The target was a phage integrase N-terminal SAM-like domain-containing protein from Bacillus, and the sequence used may be just one domain of it. The site was a mostly helical surface with adjoining loops, where hydrophobic side chains lay among charged and polar ones. The binder was a 112-residue nanobody.

Target sequence: MNFKTWLKNEGKREQTIQVYVRSVRQFMEWLQISHERNWNPDEISAKVIHEWIHHMQTIEKVAKPTINKRIASLKVYWSYLIEQCISQPKNGSFQS

Starting nanobody: EVQLVESGGGLVQAGGSLRLSCVASGISLEDQFLAWYRQPPGNERDWVATIYDGKTKYADSVKGRFTVSRDNAKNTLYLQMNSLEPEDTATYYCWDLESAIWGQGTLVTVSS

Folding the sequences together gives this model.
Amino acid sequence: MNFKTWLKNEGKREQTIQVYVRSVRQFMEWLQISHERNWNPDEISAKVIHEWIHHMQTIEKVAKPTINKRIASLKVYWSYLIEQCISQPKNGSFQS
Amino acid sequence: EVQLVESGGGLVQAGGSLRLSCVASGISLEDQFLAWYRQPPGNERDWVATIYDGKTKYADSVKGRFTVSRDNAKNTLYLQMNSLEPEDTATYYCWDLESAIWGQGTLVTVSS
Repeated sequence: MNFKTWLKNEGKREQTIQVYVRSVRQFMEWLQISHERNWNPDEISAKVIHEWIHHMQTIEKVAKPTINKRIASLKVYWSYLIEQCISQPKNGSFQS
Repeated sequence: EVQLVESGGGLVQAGGSLRLSCVASGISLEDQFLAWYRQPPGNERDWVATIYDGKTKYADSVKGRFTVSRDNAKNTLYLQMNSLEPEDTATYYCWDLESAIWGQGTLVTVSS
């Protein structure tokens, strides 16, 4: 089942679903350009997340409330990955 | 069930061209965030190209040589690879953000 369908099954409204999907896409766009490396959700570290936060703050000038919403959306995406058995919780992963 | 199936890999001489295909089932590729990744032998999987909302992005190592595209009628993602180099030797995977799945991959071997 894909992420949008999973969010609908969790009772999320359409506007909230669009925010979650957009935020995850924005992270992936940044990750692809900044790191040019493997998407492995089990290996995305807190360091990588802090680098993205720094980029949003300093380069894109994103307001703190929007940054917090994007990070929350990313955590929801990791919960989806774990529930679909695509990712496993482990030491050093972003998931919490 | 969502599935992605890559094909079109093979053995090609340096300077040659190949076109890879990724056929999706169980999901429409229209308006999706789609990417190609590649895994060279003994190495990690690297990002190659992304297409979303008609916009494309490429890793520096493939810019000007590779073109990603999508055919919505065939529900297929393509990677046109020109001017191939031995360093392009890898298994190529397609990926869809919303399903978070990978295809099984298609092997490209570029000989000198």

Residues are numbered sequentially along each chain, not by an antibody scheme. Every structure and every change in binding here was computed, and none was checked by measurement.

In the starting model, the nanobody's Phe33, Trp95 and Leu97 gathered around the target's Met28, while its Tyr37 and Thr50 hydrogen-bonded to the target's Gln32. Each variant was compared with the parent sequence, meaning the best design up to that point.

## Variant 1: A35Q

The first edit, A35Q in CDR1, sent computed binding sharply down. Alanine had only grazed the target's Gln32, and with glutamine the complex could not be modelled reliably. There may have been too little room for a longer polar side chain. The edit was dropped.

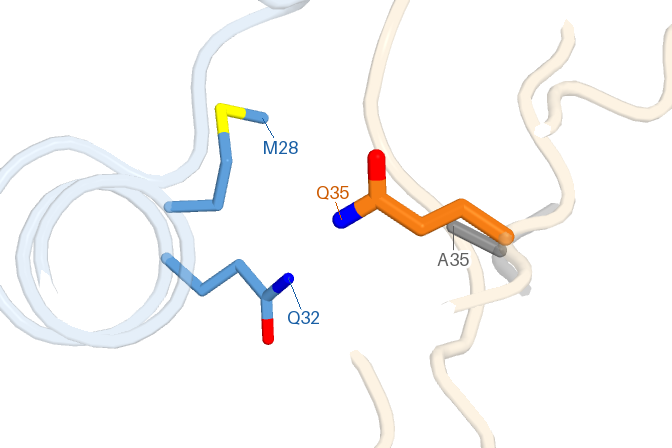
A35Q near the target's Met28 and Gln32, with the old side chain gray, the new one orange and target residues blue. These views use one predicted model apiece and draw its polar contacts as dashes; the text goes by what most predictions agree on, which may be fewer bonds.

## Variant 2: K57E and L97Y

With K57E in CDR2 and L97Y in CDR3, predicted affinity was much lower. Lys57 had skimmed the target's Glu29 and Ile33, while Leu97 had rested against its Val24, Arg25 and Met28. No dependable pose emerged. Charge repulsion near Glu29 or crowding by the tyrosine could have been responsible, and neither edit was kept.

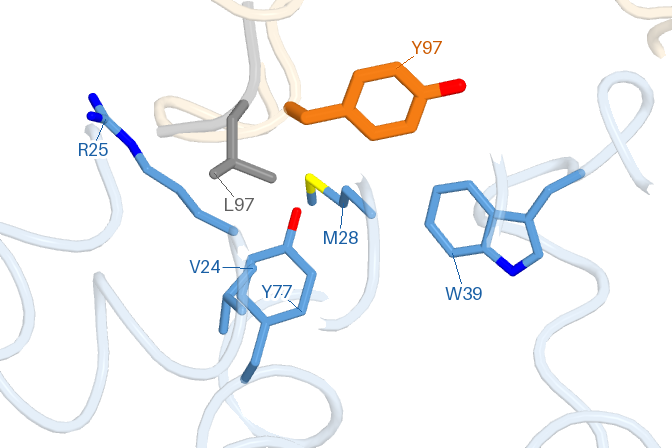
L97Y with the target's Val24, Arg25, Met28, Trp39 and Tyr77.

## Variant 3: S99W

S99W, in CDR3, came out ahead in the prediction. Serine had made only glancing contact with the target's Asn2, Tyr80 and Ile86, whereas tryptophan lay against Met1 and Asn2. Its broad ring probably covered surface that serine could not reach.

Other contacts shifted too. The backbone of the binder's Asp31 gained a hydrogen bond to the target's Arg25, and the binder's Glu44 and Asp46 met the target's Asn38 and Arg37, respectively. The binder's Arg45 let go of Asn38, and its Phe33 left Glu29. This became the parent sequence.

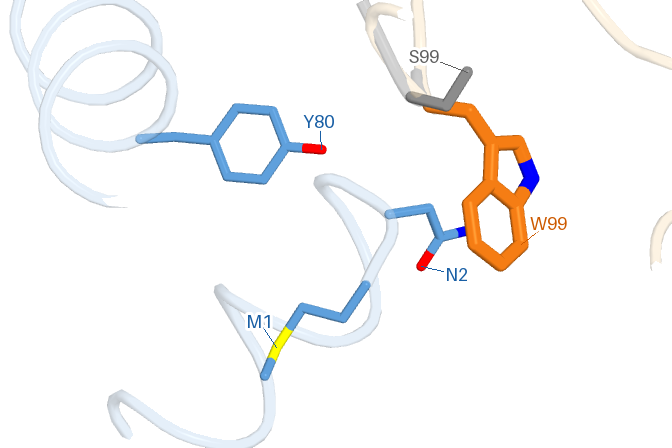
S99W beside the target's Met1, Asn2 and Tyr80.

## Variant 4: D31S and E98P

D31S in CDR1, paired with E98P in CDR3, fell far behind in the prediction. Both original residues had engaged the target's Arg25, Asp31 through its backbone and Glu98 through a salt bridge. Glu98 had also made backbone hydrogen bonds to the target's Phe3 and Tyr80. Proline has neither a charge nor a backbone NH, which might explain the lack of a trustworthy pose, though this pair could not separate the edits. Both were discarded.

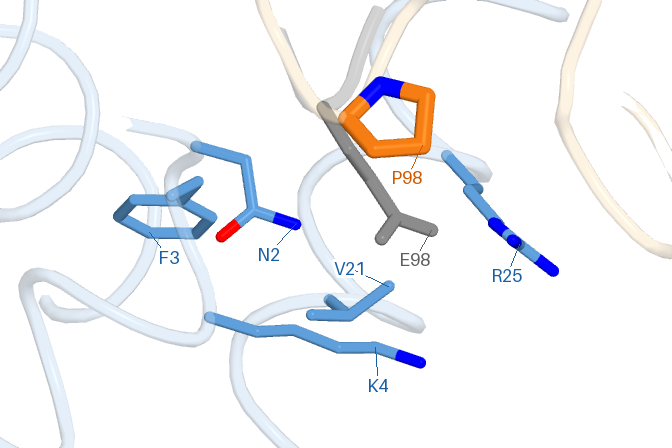
E98P, laid onto the parent's pose, near the target's Asn2, Phe3, Lys4, Val21 and Arg25.

## Variant 5: L97V

Computed binding dropped steeply with L97V. Leucine had touched the target's Val24, Arg25 and Met28, and its backbone had hydrogen-bonded to Tyr77. The valine variant could not be placed with confidence. Valine is hydrophobic too, but shorter and branched nearer the backbone, so shape seemed to matter here. Leucine stayed.

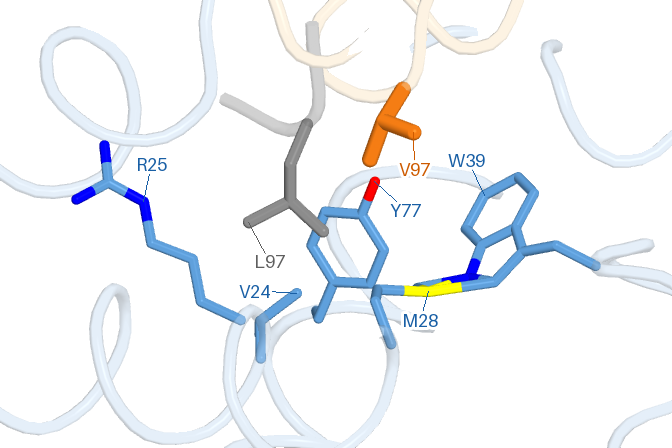
L97V among the target's Val24, Arg25, Met28, Trp39 and Tyr77.

## Variant 6: F33Y

For F33Y, in CDR1, predicted affinity was higher. Phenylalanine had lain across the target's Arg25, Met28 and Gln32. Tyrosine kept those contacts, reached Glu29, and hydrogen-bonded to Gln32 and the backbone of Glu29. The added hydroxyl may have helped by finding polar partners without disturbing the ring.

Meanwhile, the target's Arg25 gained a hydrogen bond from the binder's Tyr52 and lost its links to Asp31 and Glu98. The parent sequence now carried S99W and F33Y.

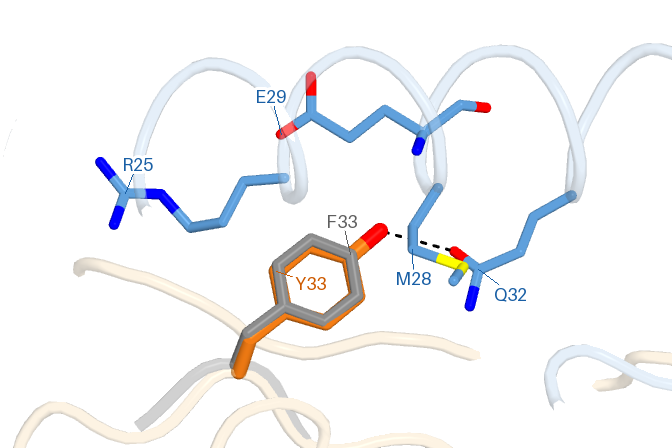
F33Y against the target's Arg25, Met28, Glu29 and Gln32.

## Variant 7: Y33H and Y52F

Y33H together with Y52F, in CDR2, gave far lower predicted affinity. The first edit shrank the ring that had spanned the target's Arg25 to Gln32, and the second removed a hydroxyl from a residue hydrogen-bonded to Arg25. Either could have left the pose as uncertain as it was. The parent sequence stood.

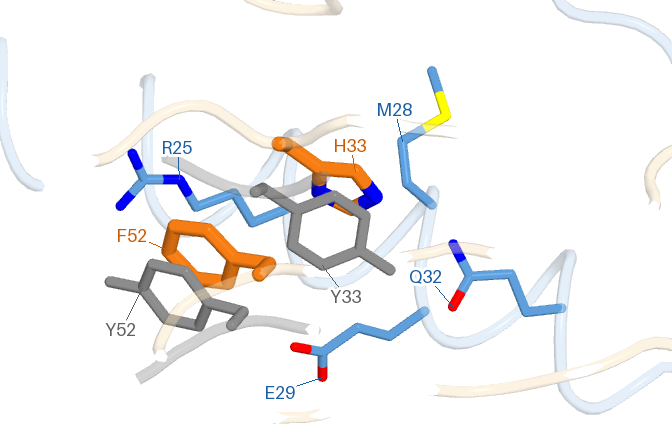
Y33H and Y52F with the target's Arg25, Met28, Glu29 and Gln32.

## Variant 8: E98P

On its own, E98P took computed binding a long way down. In this parent, Glu98 had formed a salt bridge with the target's Lys4, touched Val21, and made backbone bonds to Phe3 and Tyr80. Proline gave no credible complex, plausibly because it removed the charge and restricted the backbone. It was set aside, having shown that it did not need D31S to do harm.

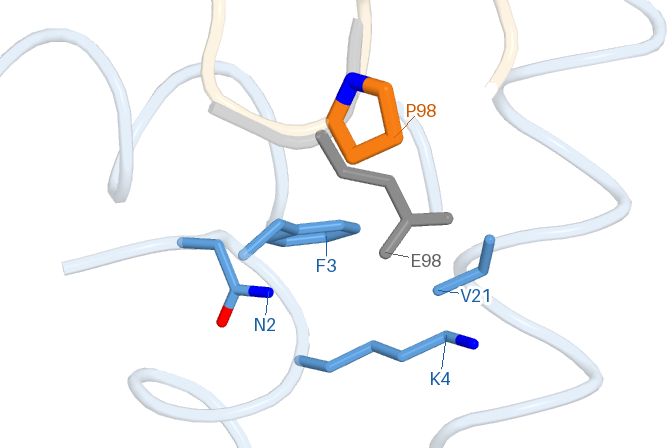
E98P, overlaid on the parent's pose, with the target's Asn2, Phe3, Lys4 and Val21.

## Variant 9: L97D

L97D came out far behind in the prediction. Leucine had been nestled among the target's Val24, Arg25, Met28 and Tyr77, and aspartate yielded no reliable arrangement. Even with an arginine nearby, burying a short, charged side chain on this largely hydrophobic patch was probably costly. The edit was not retained.

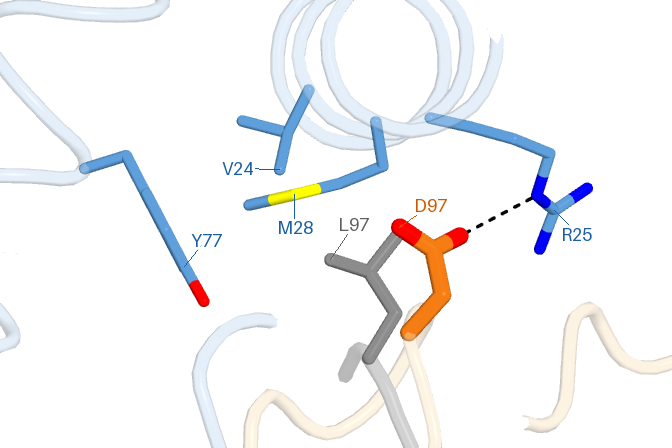
L97D near the target's Val24, Arg25, Met28 and Tyr77.

## Variant 10: Y33H

Predicted affinity was much lower with Y33H alone, and the binder's position was again unresolved. Histidine is aromatic, but its smaller, more polar ring may not have covered the target's Met28 and the stem of Arg25 as tyrosine had. This edit could thus account for the seventh variant's result, leaving the effect of Y52F unknown. Tyrosine remained.

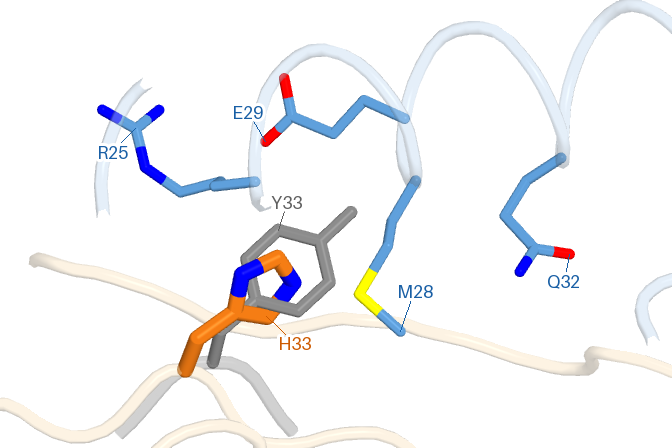
Y33H beside the target's Arg25, Met28, Glu29 and Gln32.

## Variant 11: L97P

With L97P, computed binding went down heavily, and no convincing pose formed. Proline lacks leucine's reach toward the target's Val24 and Met28, and it may also have bent the backbone away from its hydrogen bond to Tyr77. The parent sequence was unchanged.

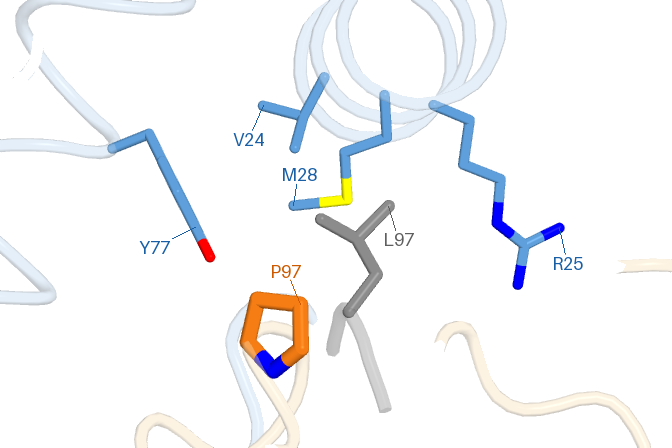
L97P with the target's Val24, Arg25, Met28 and Tyr77.

## Variant 12: T50A and W95E

The prediction put T50A in CDR2 with W95E in CDR3 far behind. Thr50 had hydrogen-bonded to the target's Gln32, and Trp95 had leaned on its Met28 and Pro41. Alanine cannot make that side-chain bond, and glutamate brought charge to a nonpolar contact. With no firm model and neither edit tried singly, the loss could not be apportioned. Both were dropped.

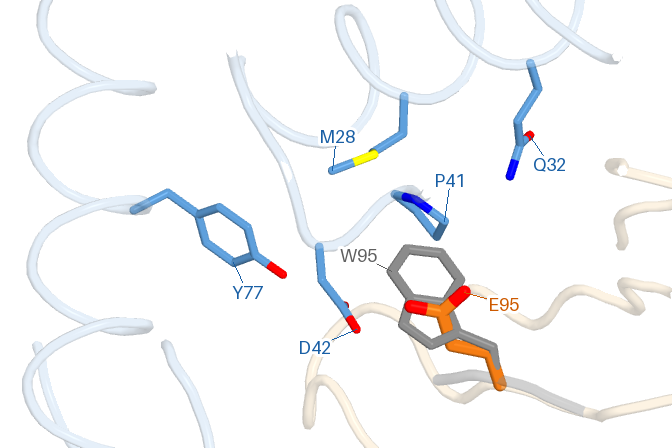
W95E, placed on the parent's pose, near the target's Met28, Gln32, Pro41, Asp42 and Tyr77.

## Variant 13: Y33H and L97M

Combining Y33H with L97M left predicted affinity far lower. This time there was a pose to inspect. His33 touched only the target's Arg25, giving up tyrosine's contacts with Met28, Glu29 and Gln32. Met97 kept most of leucine's contacts and the backbone bond to the target's Tyr77, though it no longer rested against that residue. The binder's Glu98 also lost the target's Lys4.

Histidine had already been costly alone, so methionine's own effect remained unclear. Neither edit went forward.

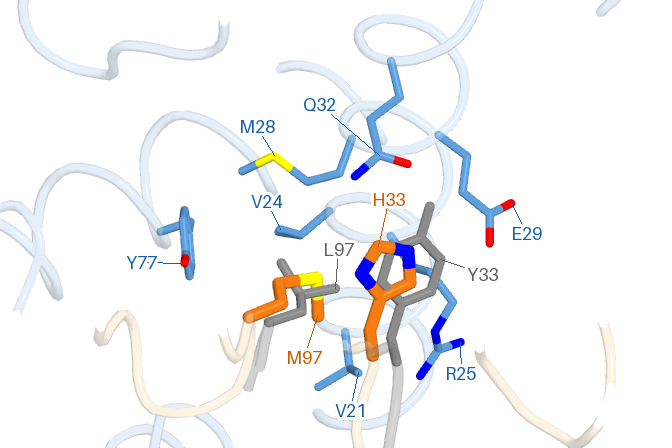
L97M and Y33H along the target's Val21, Val24, Arg25, Met28, Glu29, Gln32 and Tyr77.

## Variant 14: K57G and L97T

Computed binding fell sharply for K57G with L97T, and the complex was poorly defined. Lys57 had no persistent target contact in this parent, whereas Leu97 sat against the target's Val24, Arg25, Met28 and Tyr77. Threonine, shaped like valine but more polar, was the likelier cause, although glycine might have loosened CDR2. The pair was discarded.

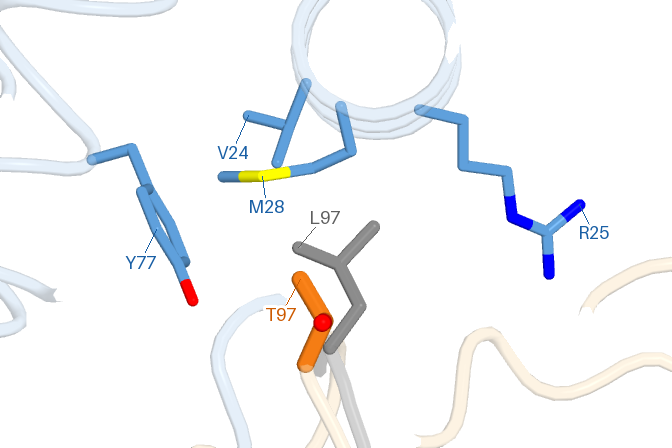
L97T among the target's Val24, Arg25, Met28 and Tyr77.

## Variant 15: Y33N and K57F

Y33N with K57F ended far behind in the prediction, without a dependable pose. Asparagine can form hydrogen bonds, but it lacks the ring that tyrosine had laid over the target's Arg25 and Met28. That loss was a plausible cause, since Lys57 had no lasting contact to lose, but K57F was never tested alone. Neither was kept.

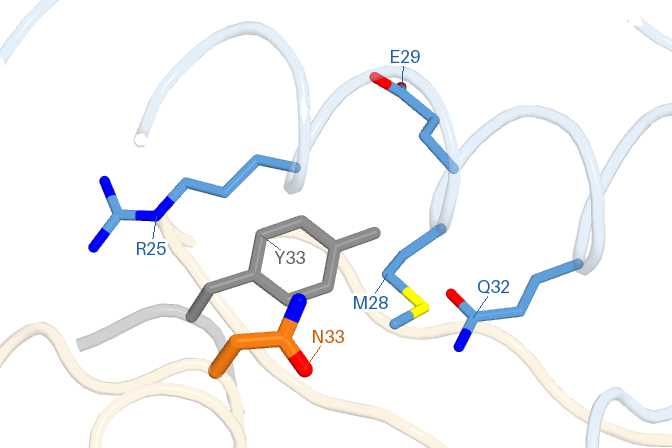
Y33N near the target's Arg25, Met28, Glu29 and Gln32.

## Variant 16: Y52N and E98D

With Y52N and E98D, computed binding went up. Asn52 preserved tyrosine's hydrogen bond to the target's Arg25, without the ring's packing. Asp98 held the backbone bond to the target's Phe3, gave up Lys4, Val21 and Tyr80, and formed its salt bridge with Arg25 instead. The binder's Asp31 regained its backbone bond to Arg25, while Leu97 slipped off that arginine and Tyr33 eased away from the side of the target's Glu29.

The shorter side chains may have arranged polar partners better around Arg25, but neither edit could be credited alone. Both joined the parent sequence.

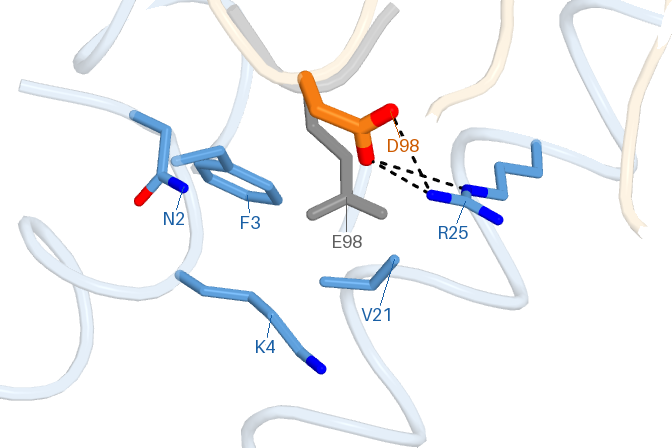
E98D with the target's Asn2, Phe3, Lys4, Val21 and Arg25.

## Variant 17: Y33F

Y33F left predicted affinity about the same. Phenylalanine lost tyrosine's hydrogen bonds but lay against the target's Arg25, Met28, Glu29 and Gln32. The binder's Asn52 picked up a hydrogen bond to Glu29, and its Arg45 paired backbones with the target's Asn38, perhaps compensating. The ring therefore seemed to be the lasting requirement, with the hydroxyl's value depending on its neighbours. The parent sequence kept tyrosine.

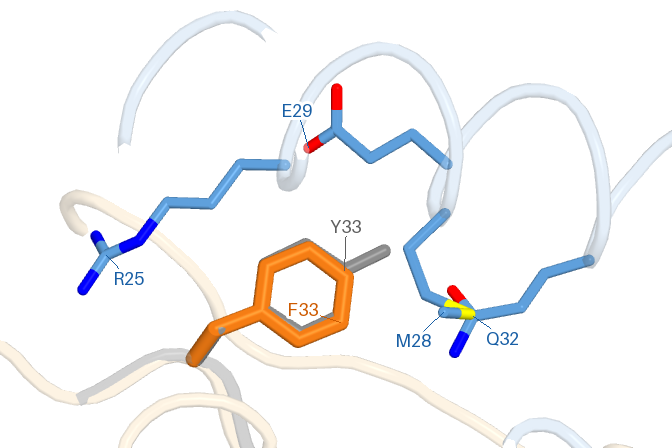
Y33F against the target's Arg25, Met28, Glu29 and Gln32.

## Variant 18: D98S

Predicted affinity was much lower after D98S. Serine kept the backbone bond to the target's Phe3 and added one to Tyr80, but the salt bridge to Arg25 was gone. Farther off, the binder's Ala59 and Asp60 lost the target's Glu36. Backbone bonding apparently could not replace the negative charge, and aspartate stayed.

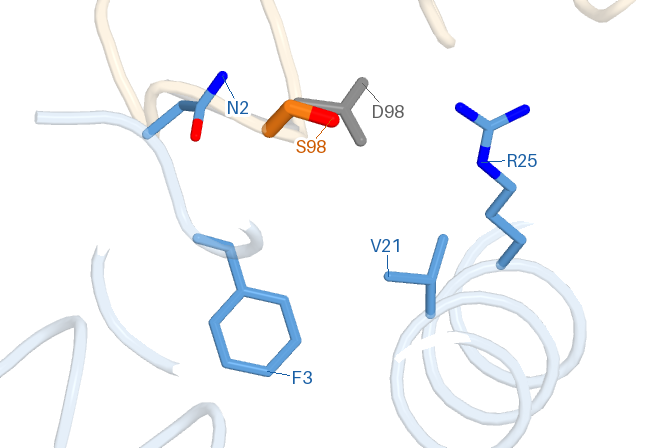
D98S beside the target's Asn2, Phe3, Val21 and Arg25.

## Variant 19: A100V

A100V, in CDR3, drove computed binding far down. Alanine had just brushed the target's Tyr77, Tyr80 and Leu81, and valine gave no reliable complex. Such light contacts do not explain so large a loss, though a branched side chain may have crowded the site or reshaped the loop. The edit was dropped.

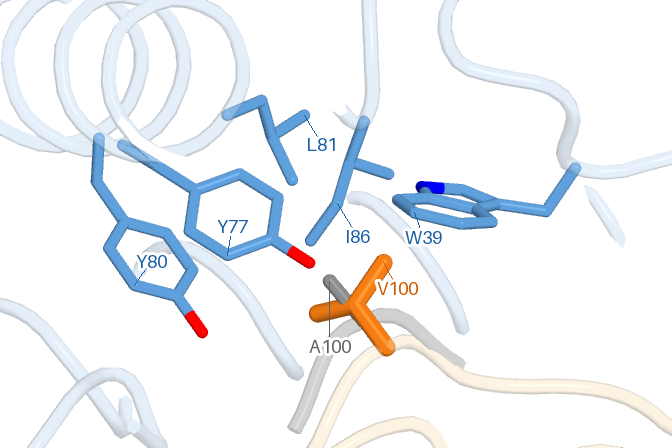
A100V near the target's Trp39, Tyr77, Tyr80, Leu81 and Ile86.

## What this target wants

The best design was the sixteenth variant, carrying F33Y, Y52N, E98D and S99W. It came out far ahead of the start in the prediction, with a confidently modelled interface.

Final nanobody: EVQLVESGGGLVQAGGSLRLSCVASGISLEDQYLAWYRQPPGNERDWVATINDGKTKYADSVKGRFTVSRDNAKNTLYLQMNSLEPEDTATYYCWDLDWAIWGQGTLVTVSS

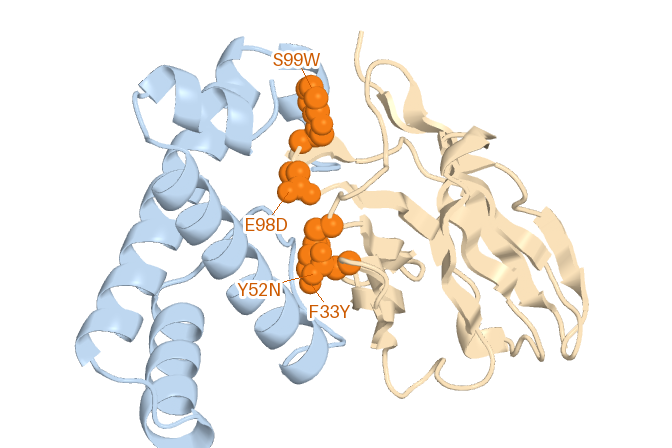
The final complex, with the target pale blue, the binder pale orange and side chains that differ from the start as orange spheres.

The predictions favored a hydrophobic centre over the target's Met28, built from tyrosine or phenylalanine at binder position 33, leucine at 97 and tryptophan at 95, although that last position was changed only in a pair. They also favored an acidic residue at 98, with its backbone bonded to the target's Phe3, and tryptophan at 99 to cover the target's Met1 and Asn2.

Polar partners surrounded that centre. In the final model, the binder's Asp31, Asn52 and Asp98 held the target's Arg25, and its Tyr33, Tyr37 and Thr50 hydrogen-bonded to Gln32. From the framework, Trp47 lay against the target's Gln32, Ile33 and Glu36, and Trp102 met Pro41 and Asp42.

The predictions argued against smaller polar residues at binder position 33, shorter or charged replacements for Leu97, and proline or serine at 98. They also favored leaving alanine at 35 and 100, where a light contact did not mean there was room for more.